The surface covered by the binder was a mostly helical patch on a phosphate transport regulator from Gemmatimonadota, with exposed hydrophobic side chains, charges of both signs and a short polar loop. Every structure and binding outcome described here came from computation, with nothing measured by experiment.

The target sequence was: MKLFSKDETFFDHFRGLAVHISEAATLLRTLFENPANAAQISVQIKKVETDGDAIVHLINQRIDTSFVTPLDREDIHMLAKRLDNVIDLINGASRRVVMFRVTAPRDGGVQMADVLVRAGKEILQAVGNISKRQRMMEHGRAVKMLEEEGDVLYAQAVGALFEKDEPAIEVLKWKEIFDALEEAIDECEDVSNTLESIALKNS

The starting minibinder, 73 residues long, was: DIVVLVYNLSEEVLPPILEPLKDIDVIDVDVYVNDDGNEYIFIRVTPGILLLIIIEDDGNITLYVIIDEDDDD

In silico complex, binder last:
Amino acid sequence: MKLFSKDETFFDHFRGLAVHISEAATLLRTLFENPANAAQISVQIKKVETDGDAIVHLINQRIDTSFVTPLDREDIHMLAKRLDNVIDLINGASRRVVMFRVTAPRDGGVQMADVLVRAGKEILQAVGNISKRQRMMEHGRAVKMLEEEGDVLYAQAVGALFEKDEPAIEVLKWKEIFDALEEAIDECEDVSNTLESIALKNS
Amino acid sequence: DIVVLVYNLSEEVLPPILEPLKDIDVIDVDVYVNDDGNEYIFIRVTPGILLLIIIEDDGNITLYVIIDEDDDD
């Protein structure tokens, strides 16, 4: 018979959310590599988002039924919300590509989605090492460096939209899409900050 | 669903159209100038409403209103 402590259960759920971030980000990169297939890929991203919502529900149920939790209940809620927000924002970027009927790729979209893939991998590692502060902070720093890379890519991508031969409607569409991508990358940094706060409080 | 409304305006018409925004705290304003000198003003009114105002050197003004009537209740 195997008995999981309540501490392990919450952390298993956090890892599950981090896995879903990686899945959603990988799908998003594929979507930006071939936006002509965006409608099909967006359905898959929505399913990942729905599966993430289910994990958040399990976390909330466990908070409600647990007399003692391994972390402050507010910290558990905040981390779950931050992880889920990343998936939500990835889905939002995907939806914009579909709704604007974008069919041709842009390097900025692919590059920023790739940052999300790499950030998702570092988040998974950070979550998996939440009890090992030095290891967690190493991965948290990697996420922050990726956010800085995302900032540079965002500025380059947006700047390119204002070269003089771009139709106004294309500028509008892609500004919205790049903003959505940058917001998702930003949320990855917020996940890292939340993890660091939790790790320092519980060392 | 996304609704995109496009208006070609004069300088005289633009201020009355924007008047309702005076009493609203918008989320964000971004301003860019392209290589032709045309000014692009992005105004995020709410998460679901974006305005783009393009002001050309010749005085032509185009207003885009983007409404994401979204979505999942």

The binder met this patch with five strands and nearby loops. Each design made one or two changes to the best binder so far, called the reference, and was compared with it.

The first design was Tyr32Ile + Asp35His. On strand 2, Tyr32 had rested against the target's Val158, Phe162 and Lys175, while loop residue Asp35 had made a backbone-to-backbone hydrogen bond with target Phe162 and touched Lys164. Predicted binding was far weaker, and the starting binder remained the reference. The variant could not be placed reliably on the target. Losing the broad aromatic ring was a plausible cause, though the histidine may have contributed.

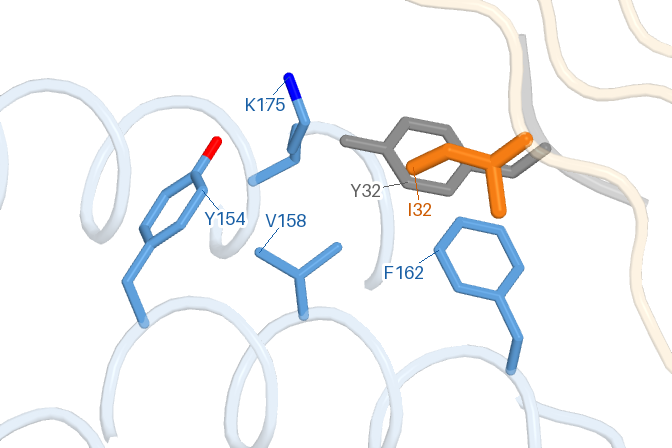
Tyr32Ile is shown with the old side chain gray, the new one orange, and target Tyr154, Val158, Phe162 and Lys175 blue. In every panel, a dashed line is a polar contact in that particular model; the description keeps to bonds found in a majority of the models.

Asn8Thr + Asn60Thr altered strands 1 and 5, where neither asparagine had kept a consistent contact with the target. Predicted binding was essentially unchanged, and the pair was not kept. The threonines also stayed out of the interface, which probably explained the result. Elsewhere, binder Arg44 came near the similarly charged target Arg96.

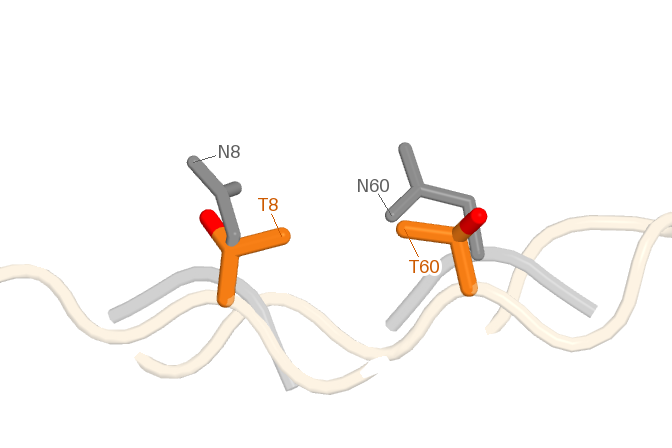
Asn8Thr + Asn60Thr is shown with no target residue near enough to draw.

In Tyr32Phe + Ile66Asn, the tyrosine lying against target Val158, Phe162 and Lys175 lost its hydroxyl, and a strand 5 isoleucine that had touched target Leu172 became polar. The pair was computed to be strongly unfavorable and was dropped. No dependable binding arrangement emerged. Burying an amide against leucine is generally costly, but that could not be separated from the loss of the hydroxyl.

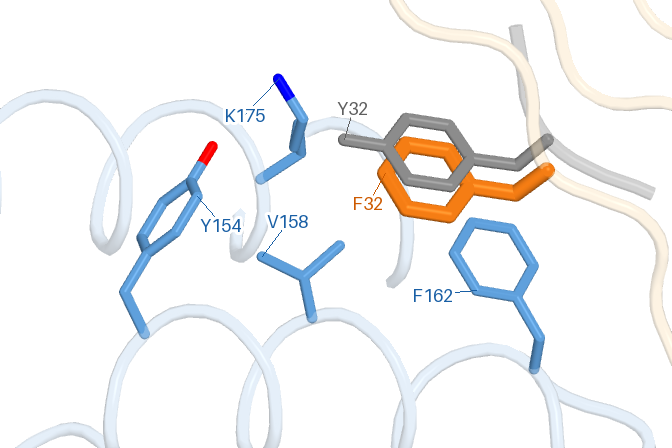
Tyr32Phe appears beside target Tyr154, Val158, Phe162 and Lys175.

Asp30Glu lengthened an acidic side chain on strand 2 that had formed a salt bridge with target Lys175, close to the negative charge of target Asp179. This design was predicted to bind better and became the reference. Glu30 had the same partner and the same acidic neighbor, so the contacts alone did not explain the gain. Its extra methylene may have let the carboxylate settle more comfortably between attraction and repulsion.

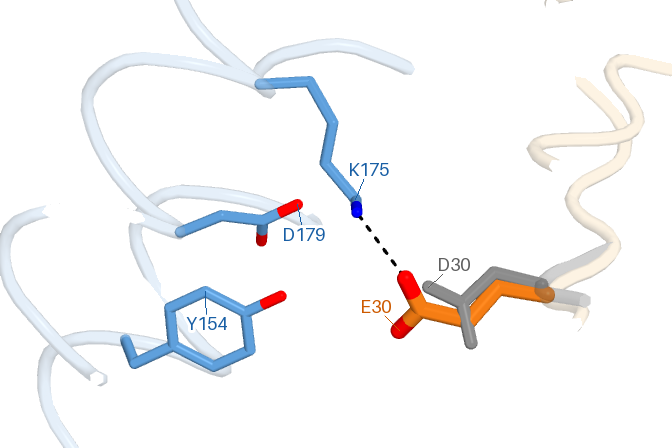
Asp30Glu is shown with target Tyr154, Lys175 and Asp179.

Next came Asp35Lys + Ile61Thr. In the new reference, Asp35 had bonded to the backbone of target Phe162 and touched Glu163, while Ile61 on strand 5 had no regular target partner. Predicted binding stayed about level, so the reference stood. Lys35 still touched Glu163 but lacked the hydrogen bond, and Thr61 remained unengaged. That bond was apparently dispensable, or else was offset by placing a positive charge near the target's glutamate.

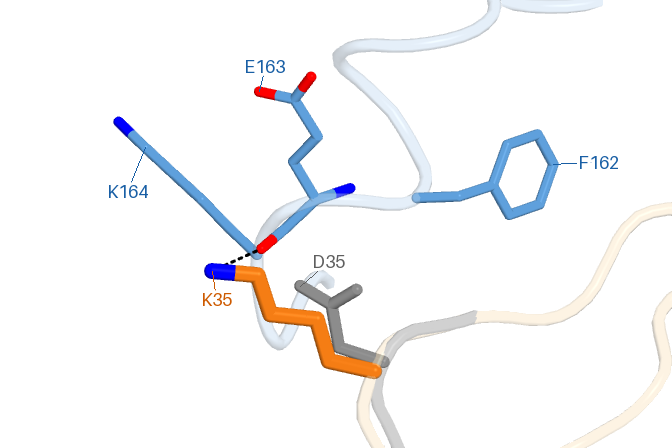
Asp35Lys appears alongside target Phe162, Glu163 and Lys164.

Asp70Glu extended a residue in the binder's acidic tail that had only grazed target Arg95 in the reference. The change was computed to be neutral and was not carried forward. Glu70 made fuller contact with the arginine, but a contact from an exposed, probably mobile tail may be worth little.

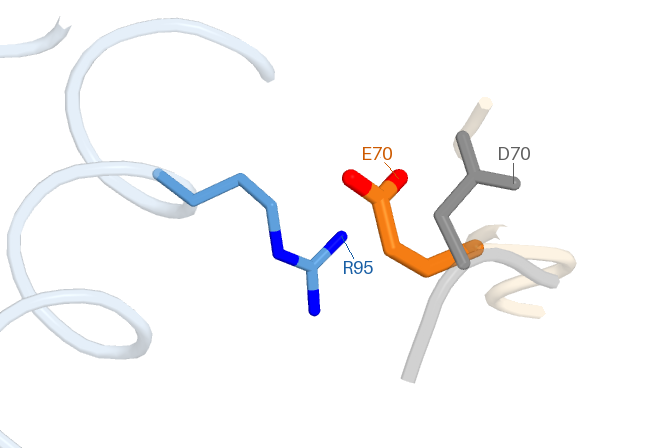
Asp70Glu is drawn next to target Arg95.

Asp68Gln removed the charge from a strand 5 residue that had formed salt bridges with the target's Arg95 and Arg96. The design was predicted to bind more weakly, and Asp68 stayed. Gln68 merely brushed target Arg96 and Glu176. An amide can form hydrogen bonds, but it presumably could not replace the attraction between a carboxylate and neighboring arginines.

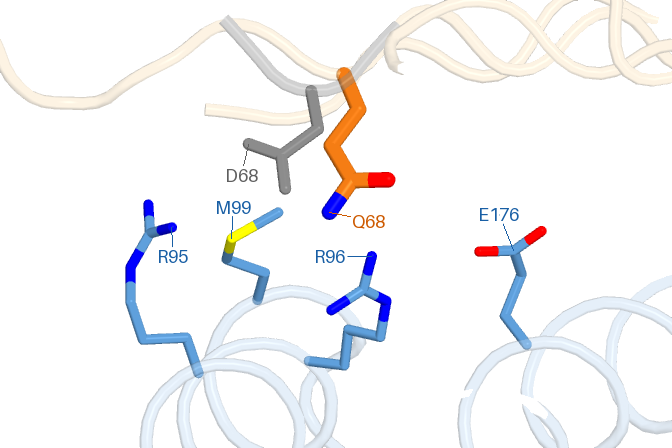
Asp68Gln is shown among target Arg95, Arg96, Met99 and Glu176.

Glu30Ile put a branched hydrocarbon in place of the glutamate that had paired with target Lys175 near Asp179. Predicted binding was much weaker, and the change was discarded. The binder had no trustworthy placement from which to read new contacts. Because this change came alone, it suggested that the salt bridge was worth more than any relief from repulsion by the target's aspartate.

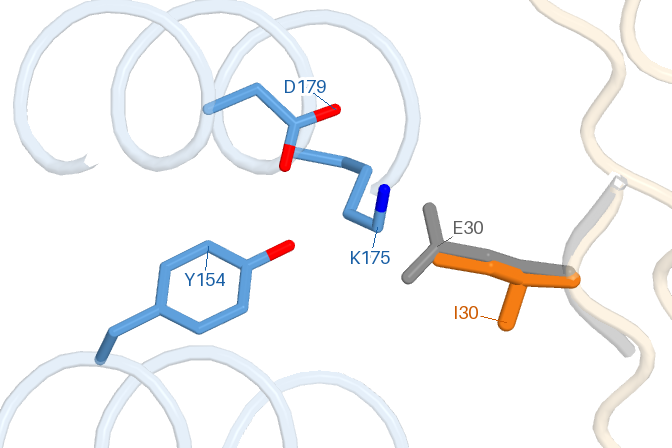
The Glu30Ile variant is overlaid on the earlier design's pose, with target Tyr154, Lys175 and Asp179.

Glu30Leu + Tyr40Val replaced the same partner of target Lys175, along with a strand 3 tyrosine that had leaned on target Phe162 and Val171. This design was predicted to bind far worse, leaving the reference in place. Its position on the target was uncertain. It had given up both a charge pair and a large contact surface, and either loss could have been responsible.

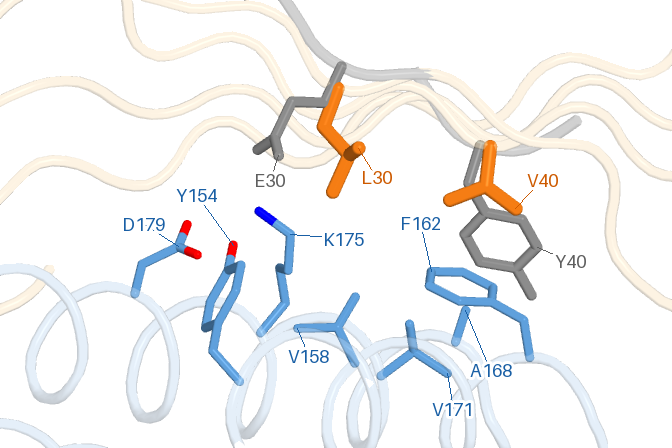
Glu30Leu + Tyr40Val is superimposed on the earlier pose, near target residues including Phe162, Val171, Lys175 and Asp179.

Leu52Gly + Ile66Lys changed residues on strands 4 and 5 that had both pressed against target Leu172. The combination was computed to be highly unfavorable and was set aside. No reliable complex was obtained. Glycine probably left a hollow and may have destabilized its strand, while lysine brought charge to a nonpolar spot, but their separate costs were unknown.

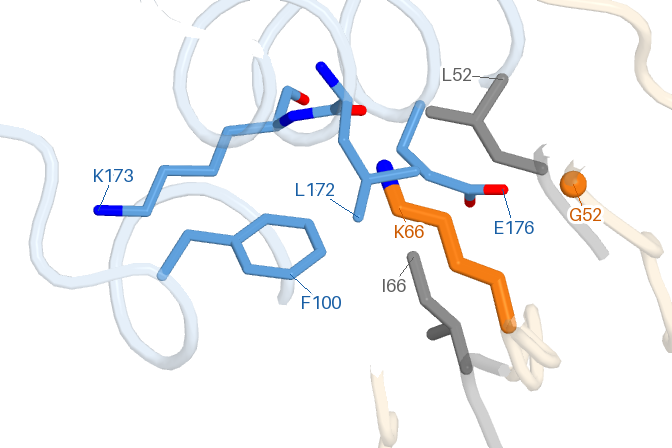
Leu52Gly + Ile66Lys is laid over the earlier pose, with target Phe100, Leu172, Lys173 and Glu176.

Tyr32Asn + Phe42Leu exchanged aromatic residues on strands 2 and 3. Both had contacted the target's Phe162 and Lys175, and Tyr32 had also reached Val158. Predicted binding was far weaker, so both rings were retained. The prediction did not settle on a credible complex. The smaller side chains probably could not cover the target's phenylalanine and the hydrocarbon stem of its lysine, although neither change was tested alone.

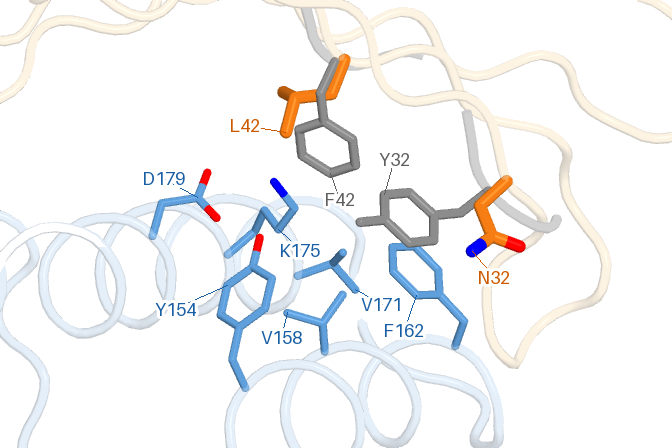
Tyr32Asn + Phe42Leu is placed on the earlier pose, beside target residues including Val158, Phe162, Val171 and Lys175.

Tyr32Arg changed only the tyrosine that had lain across target Val158, Phe162 and Lys175. The design was predicted to bind worse and was not adopted. Arg32 kept just the Phe162 contact. Farther away, binder Asp73 gained a salt bridge with target Arg95, and binder Asp68 lost its bridge to Arg96. Arginine likely covered the nonpolar patch less well than a ring, and its charge may have been unwelcome beside Lys175.

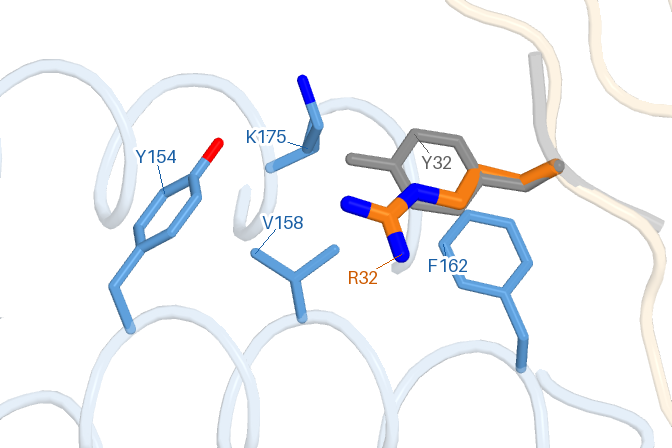
Tyr32Arg is shown with target Tyr154, Val158, Phe162 and Lys175.

Asp68Glu lengthened the acid that had paired with the target's Arg95 and Arg96. Predicted binding was about the same, and the reference kept its aspartate. Glu68 preserved the salt bridges. Taken with the glutamine result, this suggested that charge mattered more than length here, perhaps because flexible arginines can adjust to either acid.

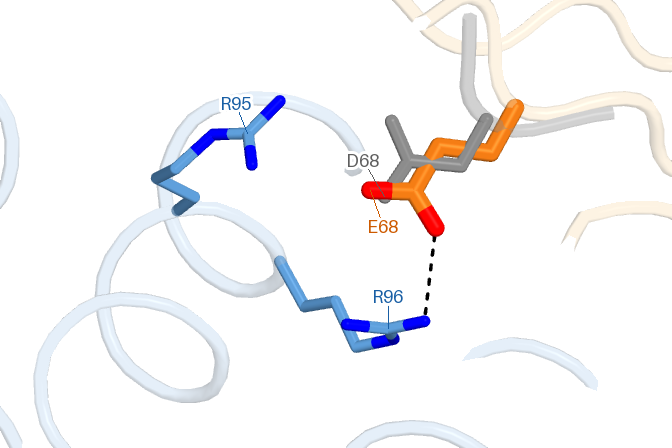
Asp68Glu appears beside target Arg95 and Arg96.

Val4Ile + Asp36Ser involved a strand 1 valine that had lightly touched target Phe100 and a loop aspartate that had sat near another acid, target Asp165. The design was predicted to bind more tightly, and both changes entered the reference. Ile4 lay against target Phe100 and Ile169. The binder's Ser36 and Asn34 hydrogen-bonded to Asp165, although its Asp68 lost the bridge to target Arg96. Fuller hydrophobic contact and the exchange of repulsion for hydrogen bonding were both plausible benefits, and neither could claim the gain alone.

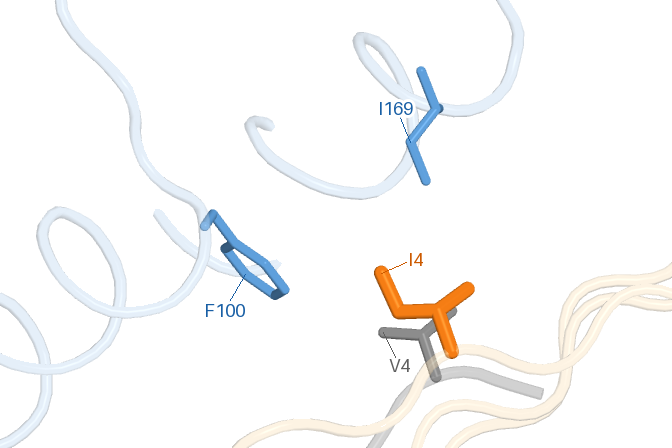
Val4Ile is drawn with target Phe100 and Ile169.

Glu30Trp + Asn38His replaced the salt-bridge partner of target Lys175 and a strand 3 asparagine that had skimmed target Asp165. The pair was computed to be very unfavorable and was rejected. Trp30 rested against Lys175, binder Tyr32 lost contact with that lysine, and His38 had no lasting partner. Binder Arg44 and Asp68 gained salt bridges to target Asp179 and Arg96, respectively, and binder Tyr64 reached target Ile169. These additions apparently could not make up for the disruption around Lys175, though a cost from the histidine remained possible.

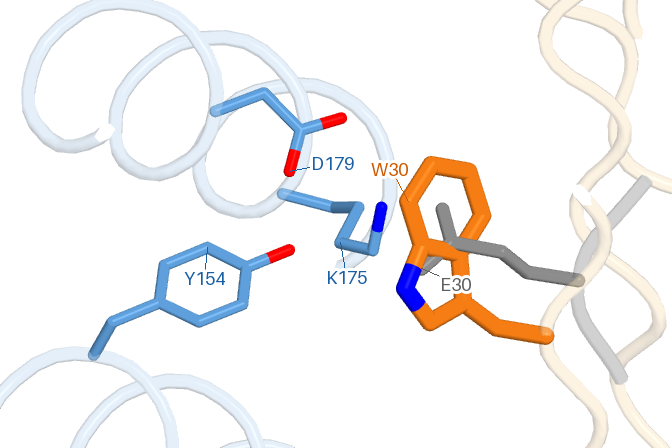
Glu30Trp is shown near target Tyr154, Lys175 and Asp179.

Glu30Ile was then tried on the updated reference, where the glutamate had still bridged to target Lys175 beside Asp179. Once again predicted binding was far weaker, and Glu30 stayed. This time the complex could be interpreted: Ile30 made no persistent target contact, while binder Tyr64 gained one with target Ile169. The same outcome in two backgrounds strengthened the inference that this position needed an acid.

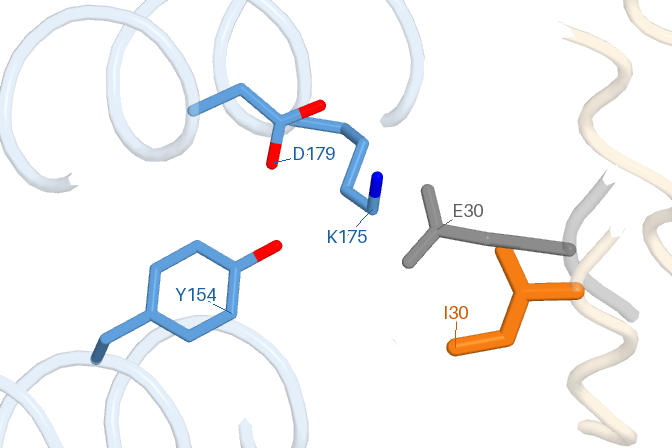
Glu30Ile appears with target Tyr154, Lys175 and Asp179.

Ile66Leu swapped the strand 5 isoleucine that had touched target Leu172 for its isomer. The change was computed to be favorable, making this design the reference. Leu66 kept that contact and also reached target Phe100 and Glu176. Binder Tyr64 met target Ile169, and binder Asp68 recovered its bridge to Arg96. Leucine branches farther from the backbone than isoleucine, which probably let the same nonpolar bulk fit this surface more closely.

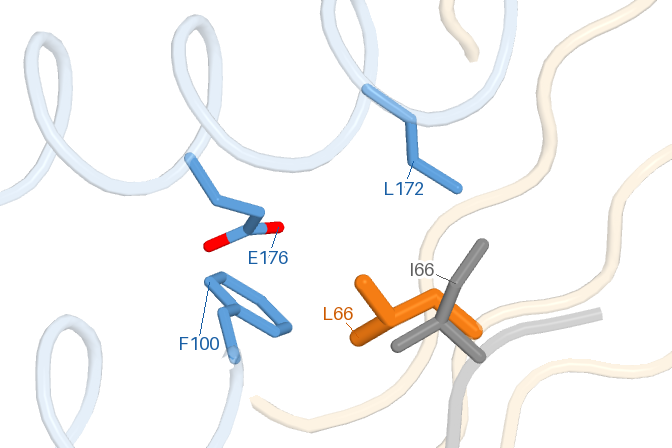
Ile66Leu is shown among target Phe100, Leu172 and Glu176.

Val13Glu + Ile54Val combined a loop position that had made no stable target contact with a strand 4 residue that had sat against target Ala168. Predicted binding was stronger, and both changes were kept. Glu13 stayed clear of the target and Val54 only grazed Ala168, while binder Tyr40 gained contact with that alanine and binder Ile4 renewed its contact with target Phe100. The smaller valine may have let its neighbors settle closer, but the contacts gave no clear explanation or way to divide the credit.

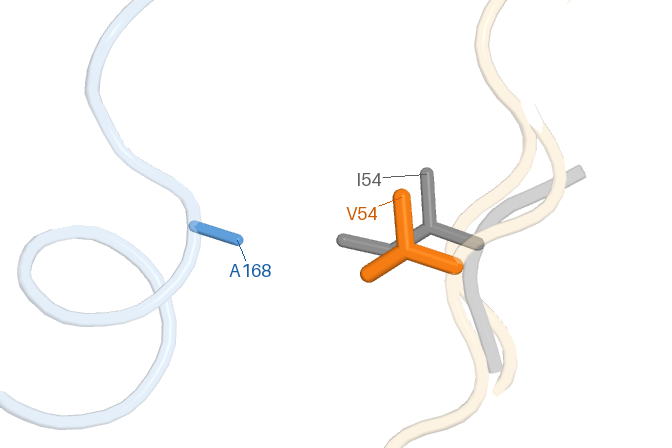
Ile54Val is drawn beside target Ala168.

That design was the best overall, carrying Val4Ile + Val13Glu + Asp30Glu + Asp36Ser + Ile54Val + Ile66Leu. It was predicted to bind far better than the starting binder, and its interface was modelled with confidence.

Its sequence was: DIVILVYNLSEEELPPILEPLKDIDVIDVEVYVNDSGNEYIFIRVTPGILLLIVIEDDGNITLYVLIDEDDDD

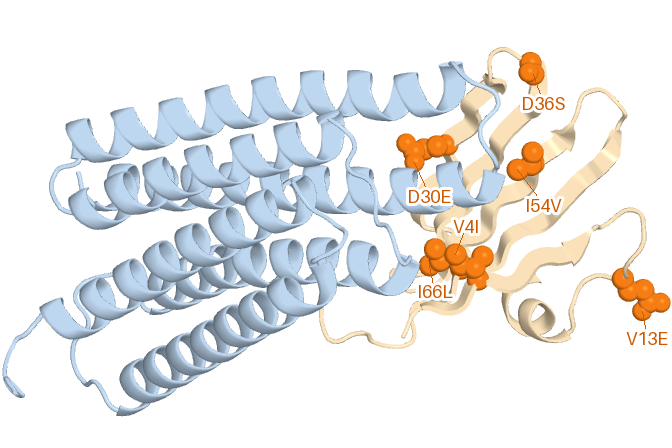
The whole final complex is shown with the target pale blue, the binder pale orange and the side chains that differ from the start as orange spheres.

Taken together, the predictions favored a hydrophobic binder face bordered by matching charges. The binder's aromatic Tyr32, Tyr40 and Phe42 gathered around target Phe162, though only position 32 was tested alone. Its Ile4, Leu52, Tyr64 and Leu66 covered the region around target Leu172, Ile169 and Phe100, with leucine preferred to isoleucine at 66. At the edges, the predictions favored an acid at binder position 30, preferably glutamate, for target Lys175, and either acid at 68 for target Arg95 and Arg96. A neutral polar residue at 36 and valine at 54 had support only as members of pairs. Binder Ile2, against target Met99 and Phe100, and binder Arg44 and Leu50, against target Glu176, were never varied.

For predicted binding, the changes to avoid were removing the negative charge at binder position 30 or 68 and putting arginine at 32. On the less direct evidence of paired changes, the predictions also argued against trading the aromatic rings for smaller side chains, or facing target Leu172 with glycine, a polar amide or a charge.